# Fitting a minibinder to shikimate kinase

How does a small protein grip a surface that is both greasy and charged? That was the problem posed by this site on shikimate kinase from Alphaproteobacteria, where aromatic rings lay side by side with arginines and acidic residues. Covering a ring sheds water profitably, but covering a charge has a cost unless the binder supplies a partner for it.

The target sequence: MTRLVLIGPICSGKSTIAERLSDRLSLRNIPLDLVRWGYYYQIGYDRREEWRRVKAMGWRARFDYWKPFEAYAVEQVLLDYPDTIIDFGAGHSVYEDDVLLARVQTAVKRASHVVYLLPSPDIERSLDILCARAEVPEDERADFVALNRPFLEHPSNASLATATFYTDGYSVDETCEQIARILDSQAPPVS

The starting binder, a helical design of 65 residues: MKKFLRFLYRQLLGAYFYDHGLSHELMQALLDAVAAGDKDEIARAFARKHIPDPLDREQLVDVLA

Predicted complex (target, then binder):
């Protein structure tokens, strides 16, 4: 059983937290953004089809094309990596298609904990903080917000999460300590 | 450097790097070079060196543009 899944919007700190917890707890960290491509290809991901869609319909077509592959990758990574920390890319935990969301909701039950990281319960405050973390210049702010806002607004992350942490006002080490306490206090039942 | 642009490039280049057996470390080196220099010139040089397929070269350059 996977020990921890980290979900959240772009620049929410998932990768940094995952790496720090991996060291602290001596658990492997599996960054899904790095391992996803093998899974995508298992069910017919075609890089040139993606490119054709982007040329025909714009950049959003890429993310729409990825959605079924993202759901499959989530299902497979949770089967392949027990006793690990898995860091989800922002899109791997948000699905507008209810069939895909239901599959991912089932799949994440193979994890002991699903922790949703975001700066604040206030979406606009979160977007401001995420822009600052990403060092987004003012002339690129609208594009960053357009990409990241759905990851905050859609209820998918909240529906998957077993715990939610608001990171504004906390260091990386403080957030890691909070998560480590959840893992300790919710030790799996002796079977 | 713009962390958001670096993040986007990592997402967009991932499949190309996977297909050509190129390491994550090499991707980081490419993005560091792009940040420090002429990105079109660097992208074309990188594609010529590491990407055998001409169509893949064209697409990689287009992504970084």
């Amino acid at each position: 059983m996977t020990r921890l899944v980290l979900i959240g919007p772009i620049c929410s700190g998932k990768s940094t937290i995952a790496e720090r917890l991996s060291d602290r707890l001596s658990l492997r960290n599996i960054p899904l953004d790095l391992v996803r491509w093998g899974y995508y290809y298992q069910i017919g991901y075609d890089r040139r089809e993606e490119w054709r869609r982007v040329k025909a319909m714009g950049w959003r077509a890429r993310f729409d094309y990825w959605k079924p592959f993202e759901a499959y990758a989530v299902e497979q990574v949770l089967l392949d990596y027990p006793d690990t920390i898995i860091d989800f890319g922002a899109g791997h935990s948000v699905y507008e298609d209810d069939v895909l969301l239901a599959r991912v909701q089932t799949a994440v039950k193979r994890a002991s904990h699903v922790v949703y990281l975001l700066p604040s319960p206030d979406i606009e405050r979160s977007l401001d903080i995420l822009c600052a973390r990403a060092e987004v210049p003012e002339d690129e702010r609208a594009d960053f917000v357009a990409l990241n806002r759905p990851f905050l607004e859609h209820p998918s992350n909240a529906s998957l999460a077993t715990a939610t942490f608001y990171t504004d006002g906390y260091s990386v080490d403080e957030t890691c300590e909070q998560i480590a306490r959840i893992l300790d206090s919710q030790a799996p039942p002796v079977s | 450097m713009k962390k958001f642009l670096r993040f986007l490039y990592r997402q967009l280049l991932g499949a190309y790097f996977y297909d050509h057996g190129l390491s994550h470390e090499l991707m980081q080196a490419l993005l560091d070079a792009v940040a420090a220099g002429d990105k079109d010139e660097i992208a074309r040089a990188f594609a010529r060196k590491h990407i055998p397929d001409p169509l893949d070269r064209e697409q990689l350059v287009d992504v970084l543009a």

All structures and binding outcomes here were computed, not measured.

In the starting model, the binder's helix 1 made most of the contacts, while helix 4 met the target's R47, R48 and W51. Each candidate was made from the baseline, meaning the best design up to that point, and compared with it.

## K3Y and Y16E

Changing K3Y and Y16E together in helix 1 sharply decreased predicted affinity. In the baseline, the binder's K3 formed a backbone hydrogen bond with target A134, and its Y16 rested against target R47. The candidate could not be placed reliably on the target, so there were no new contacts to read, and neither change could be singled out.

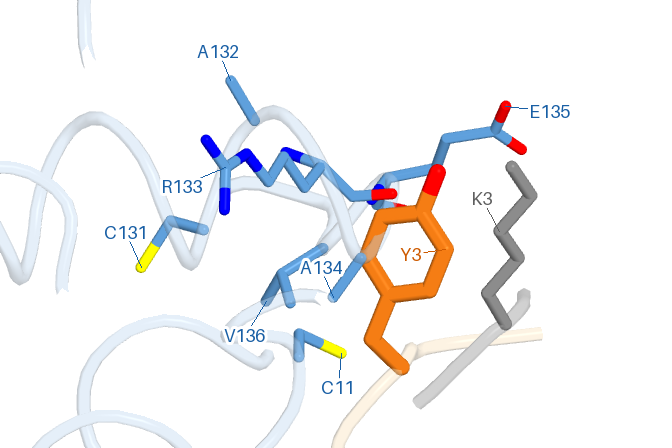
K3Y is overlaid on the earlier pose near target A134 and E135, with the old side chain gray, the new one orange and target residues blue. In every panel, a dashed line is a polar contact in that particular model; a bond that most other predictions lack is treated as absent in the text.

## Y16L

With Y16L, computed binding went up. Tyrosine and leucine both lay against target R47, so the contacts alone did not explain the gain. Leucine favors helices and may have fitted the hydrocarbon stem of the arginine more comfortably than a ring did. This candidate became the baseline.

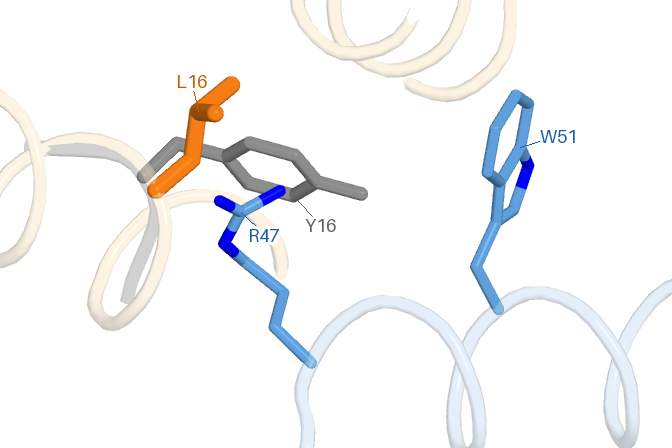
Y16L is shown beside target R47 and W51.

## D56Y

D56Y, in helix 4, was computed to be highly unfavorable. The aspartate had formed salt bridges with both R47 and R48 of the target, whereas the tyrosine candidate had no dependable binding arrangement. A neutral ring presumably could not replace a negative charge beside two arginines. The binder kept D56.

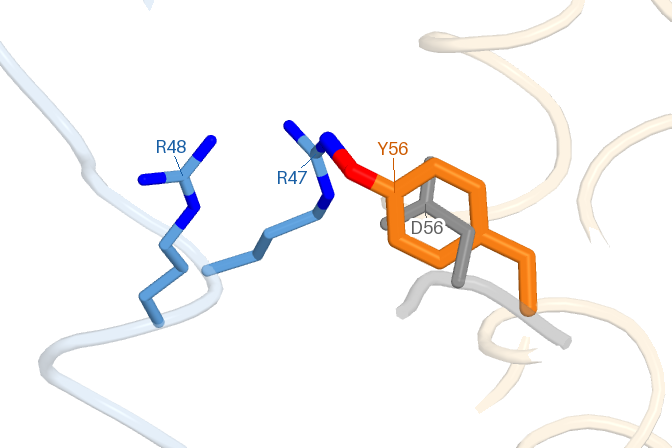
D56Y appears with the target's R47 and R48.

## F7Y and L8R

The pair F7Y and L8R, in helix 1, increased predicted affinity. The binder's position 7 stayed against target I10. Its L8 had only grazed target L147, but R8 lay against target W59, and arginine's flat, charged tip generally suits a tryptophan ring.

The binder's F4 and L12 also reached target W59, and its Q11 met target W66, although its K2 left target P137. Better coverage of this aromatic patch was a plausible explanation, but the credit belonged to the pair. Both changes were carried forward.

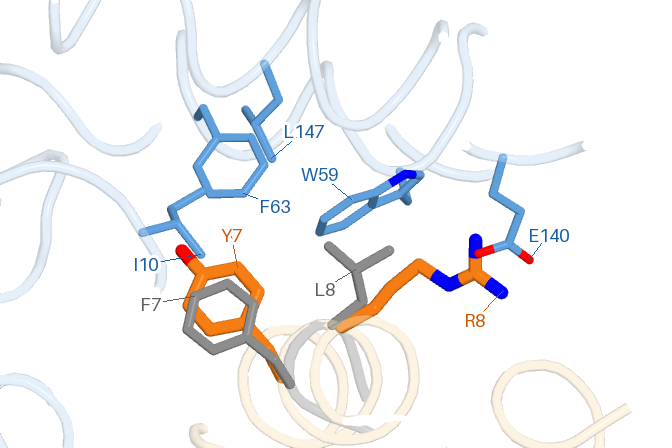
F7Y and L8R are drawn among target I10, W59, F63 and L147.

## H24F

Computed binding went down with H24F, in helix 2. Either ring touched target L34, while farther away the binder's F4, R8 and L12 lost contact with target W59. Nothing in the local contact accounted for the decline, though the smaller, more polar histidine may have suited the surroundings better. H24 stayed.

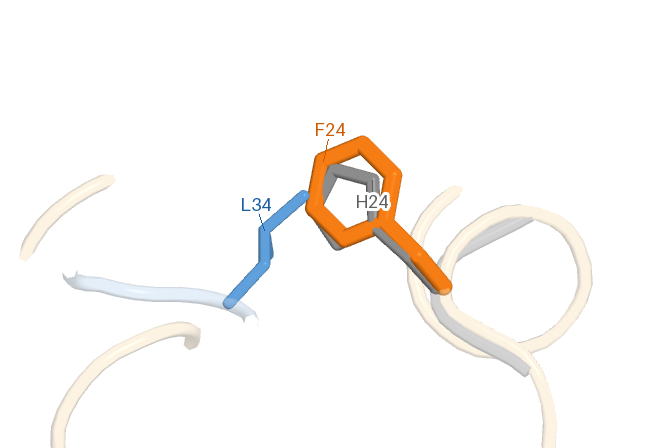
H24F is shown next to target L34.

## K2S

K2S, in the binder's opening loop, left predicted affinity essentially unchanged. Lysine had leaned on target E135, and serine instead hydrogen-bonded to target E140, perhaps an even trade. A few contacts appeared elsewhere, while the binder's F4, R8 and L12 again left target W59. Losing those contacts therefore did not always bring a penalty. The baseline stood.

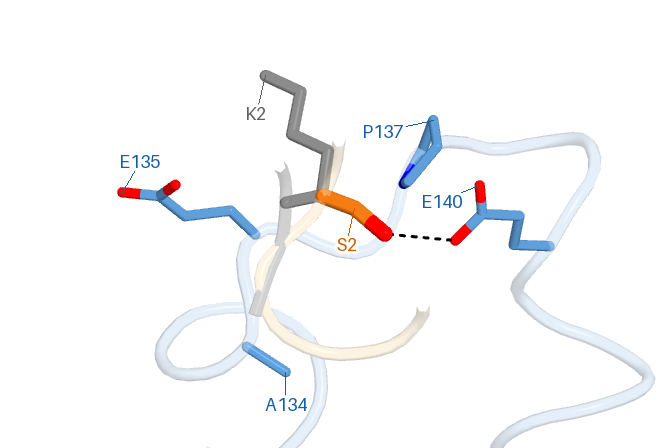
K2S appears near target E135, P137 and E140.

## L12G

L12G, in helix 1, was predicted to stabilize the complex. Leucine had contacted target W59 and R62, whereas glycine scarcely reached R62. Elsewhere, the binder's Q11 gained target F63, its E58 gained target W51, and its Q59 gained target R47. In exchange, binder D62 lost a salt bridge to target K55, and binder V63 left target W51.

Why might less side chain help, when glycine usually weakens a helix? One reading was that removing bulk let the binder settle more closely against the target. G12 joined the baseline.

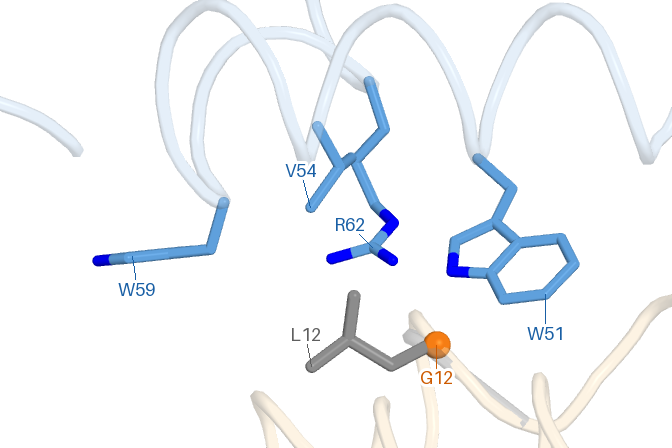
L12G is drawn with target W51, V54, W59 and R62.

## L55I

Computed binding held about level with L55I, in helix 4. Both isomers rested on target R48, suggesting that this nonpolar contact was indifferent to where the side chain branched. Leucine was retained.

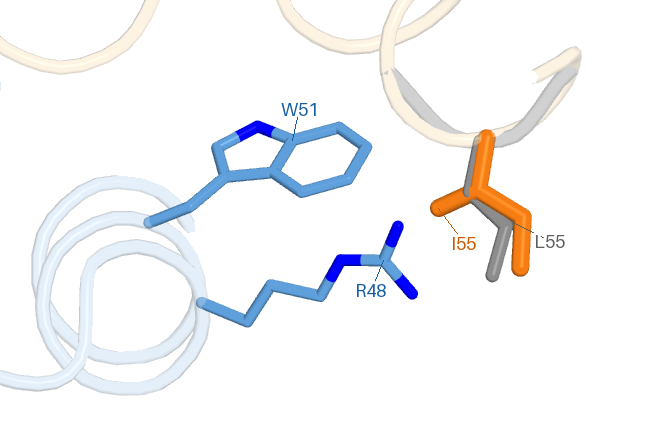
L55I is shown alongside target R48 and W51.

## D56I

Predicted affinity fell steeply with D56I. The change removed the carboxylate that bridged target R47 and R48, and no trustworthy model of the complex emerged. An aromatic and an aliphatic replacement had now fared alike, pointing to the lost charge as the likely common cause. The aspartate remained.

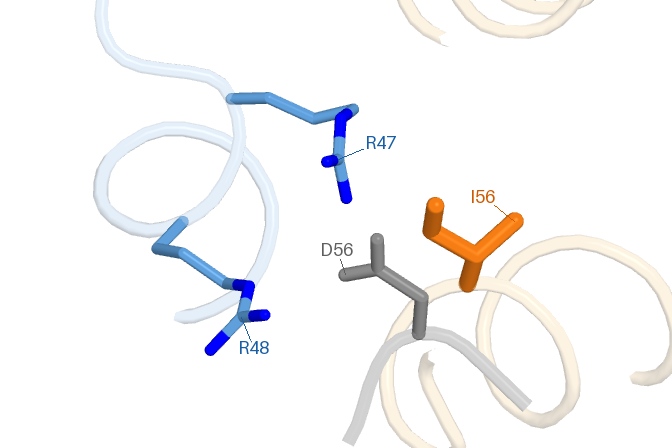
D56I is superimposed on the earlier pose beside target R47 and R48.

## A15Y and H24I

Together, A15Y and H24I were predicted to destabilize the complex greatly. The binder's A15, in helix 1, had nestled among target W37, Y45 and R47. Tyrosine kept those neighbors and added target E50, but the binder's L16 and Q59 lost their hold on target R47, including a hydrogen bond from Q59. Binder I24 still touched target L34.

The large ring may have crowded a space suited to a methyl group, although its effect could not be separated from that of H24I. Neither change was kept.

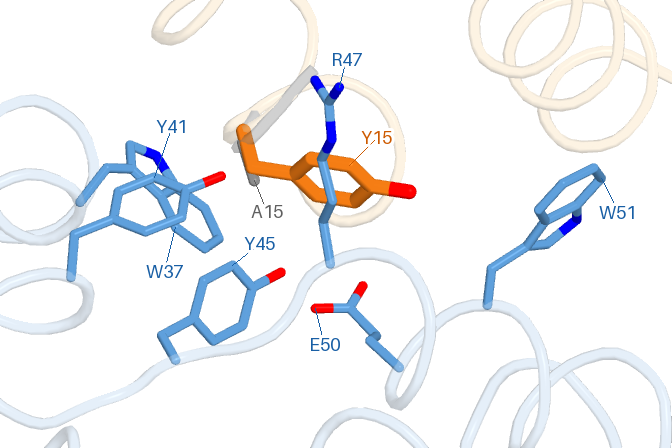
A15Y appears among target W37, Y45, R47 and E50.

## G12Y

G12Y sent computed binding far down. Tyrosine pressed against target R62, which glycine had hardly brushed, but the binder's K3 lost its backbone hydrogen bond to target A134, and its F4 left target W59. Glycine had now outranked both leucine and tyrosine, consistent with bulk here displacing the start of helix 1. The baseline kept G12.

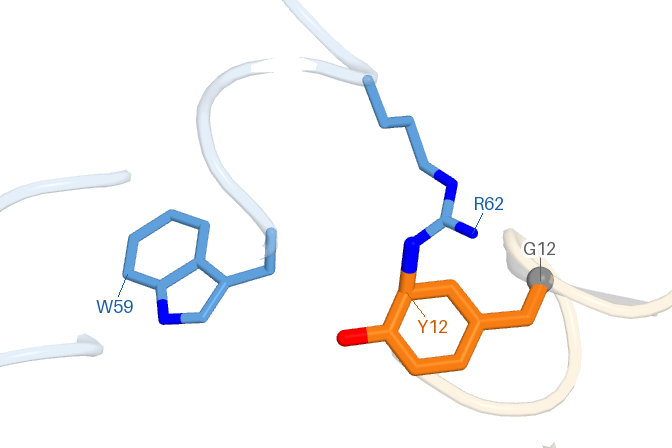
G12Y is shown with target W59 and R62.

## Y7N and L16I

The combination of Y7N and L16I was computed to be strongly unfavorable. The binder's Y7 had covered target I10, whereas N7 found no lasting partner, and nearby F4 lost target W59 and L147. Binder I16 still met target R47, as leucine had.

A short, polar side chain was probably a poor match for the nonpolar patch, but isoleucine, a weaker helix former than leucine, could also have contributed. The pair was set aside.

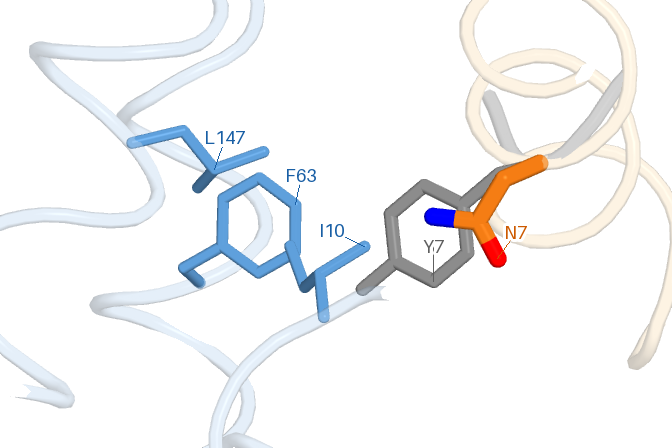
Y7N is drawn near target I10, F63 and L147.

## G14E

Predicted affinity decreased with G14E, in helix 1. Glycine had only skimmed target W37, while glutamate lay against that ring and formed a salt bridge with target R36. These added contacts did not explain the decline. Perhaps fitting in a larger side chain and stripping water from its charge cost more than the bridge returned. G14 stayed.

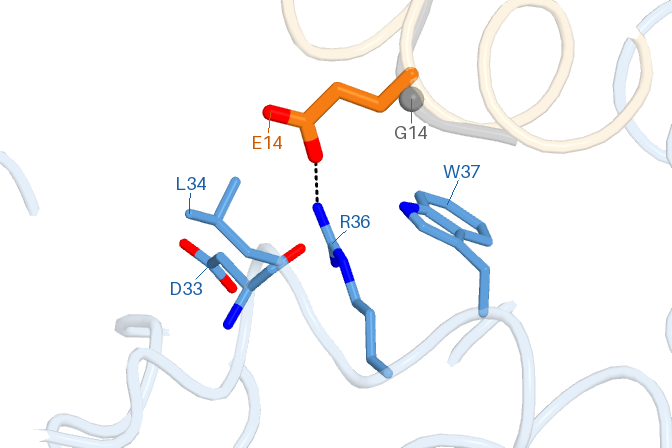
G14E appears beside target D33, L34, R36 and W37.

## E58D

E58D, in helix 4, was computed to be roughly neutral. The shorter acid preserved both the charge and the contact with target W51, so the extra reach of glutamate seemed unimportant. The baseline was unchanged.

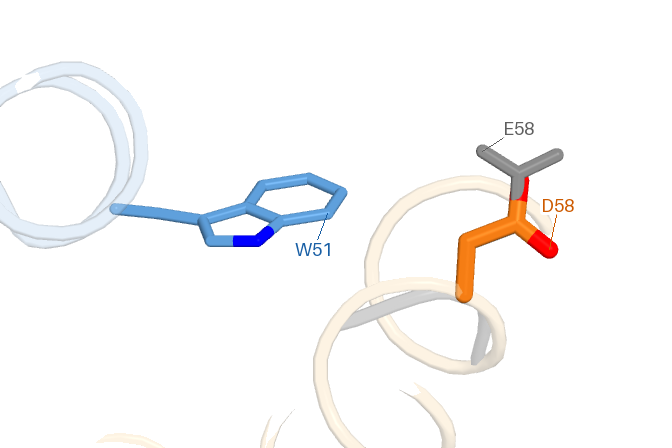
E58D is shown next to target W51.

## Y7W

Y7W made no appreciable difference to predicted affinity. Tryptophan kept tyrosine's contact with target I10 and extended to target F63 and L147. The smaller ring apparently already supplied what this position could contribute, and Y7 was retained.

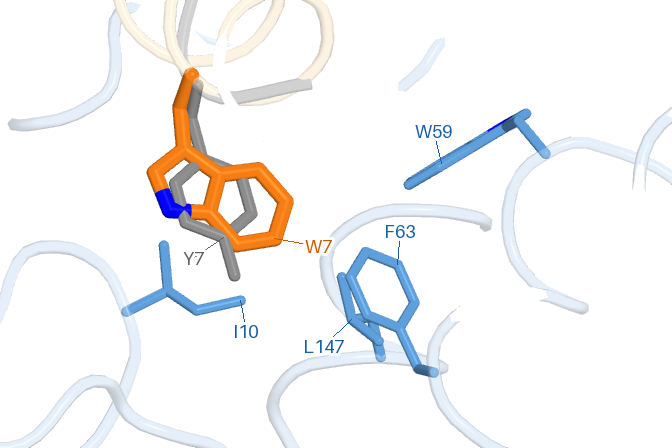
Y7W is drawn among target I10, W59, F63 and L147.

## The design with F7Y, L8R, L12G and Y16L

The best design overall was this sequence: MKKFLRYRYRQGLGALFYDHGLSHELMQALLDAVAAGDKDEIARAFARKHIPDPLDREQLVDVLA

It carried F7Y, L8R, L12G and Y16L, all in helix 1. Its predicted affinity was far above that of the start, and its interface was modelled with confidence.

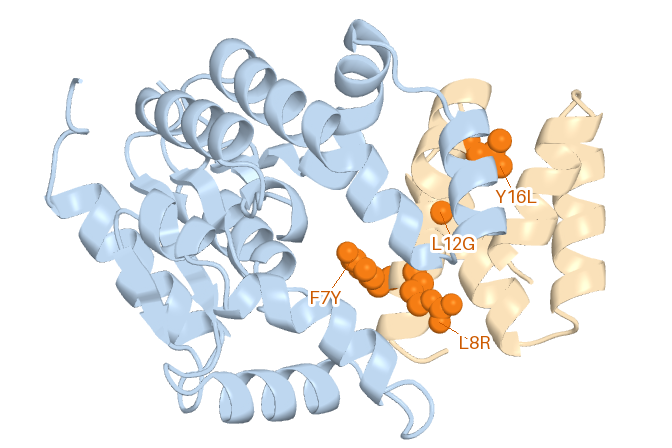
The whole final complex is shown with the target pale blue, the binder pale orange and the side chains that differ from the start as orange spheres.

## What this target wanted from a binder

The predictions favored a helix 1 that began by covering the target's nonpolar patch. Binder F4 sat among target W59, V136, F144 and L147, with backbone hydrogen bonds from binder K3 and F4 to target A134. An aromatic ring at position 7, either tyrosine or tryptophan, covered target I10, accompanied by binder R8 against target W59.

Farther along that helix, they favored small residues: glycine at 12 and 14 and, less certainly, alanine at 15, followed by leucine at 16 against target R47. Binder Q11 hydrogen-bonded to target R36, binder Y18 covered target W37 and Y41, and binder D19 paired with target R47. Like F4, these three were never varied.

Around helix 4, the models favored negative charge facing target R47 and R48, with the clearest evidence at binder D56 and a further salt bridge from binder D53. The binder's positions 2, 55 and 58 tolerated the changes tried.

The changes to avoid, by these predictions, were replacing the acid at 56 with a neutral, bulky residue, enlarging the small residues of helix 1, putting phenylalanine at 24 and probably removing the ring at 7. Extra contacts alone were no guarantee of higher predicted affinity.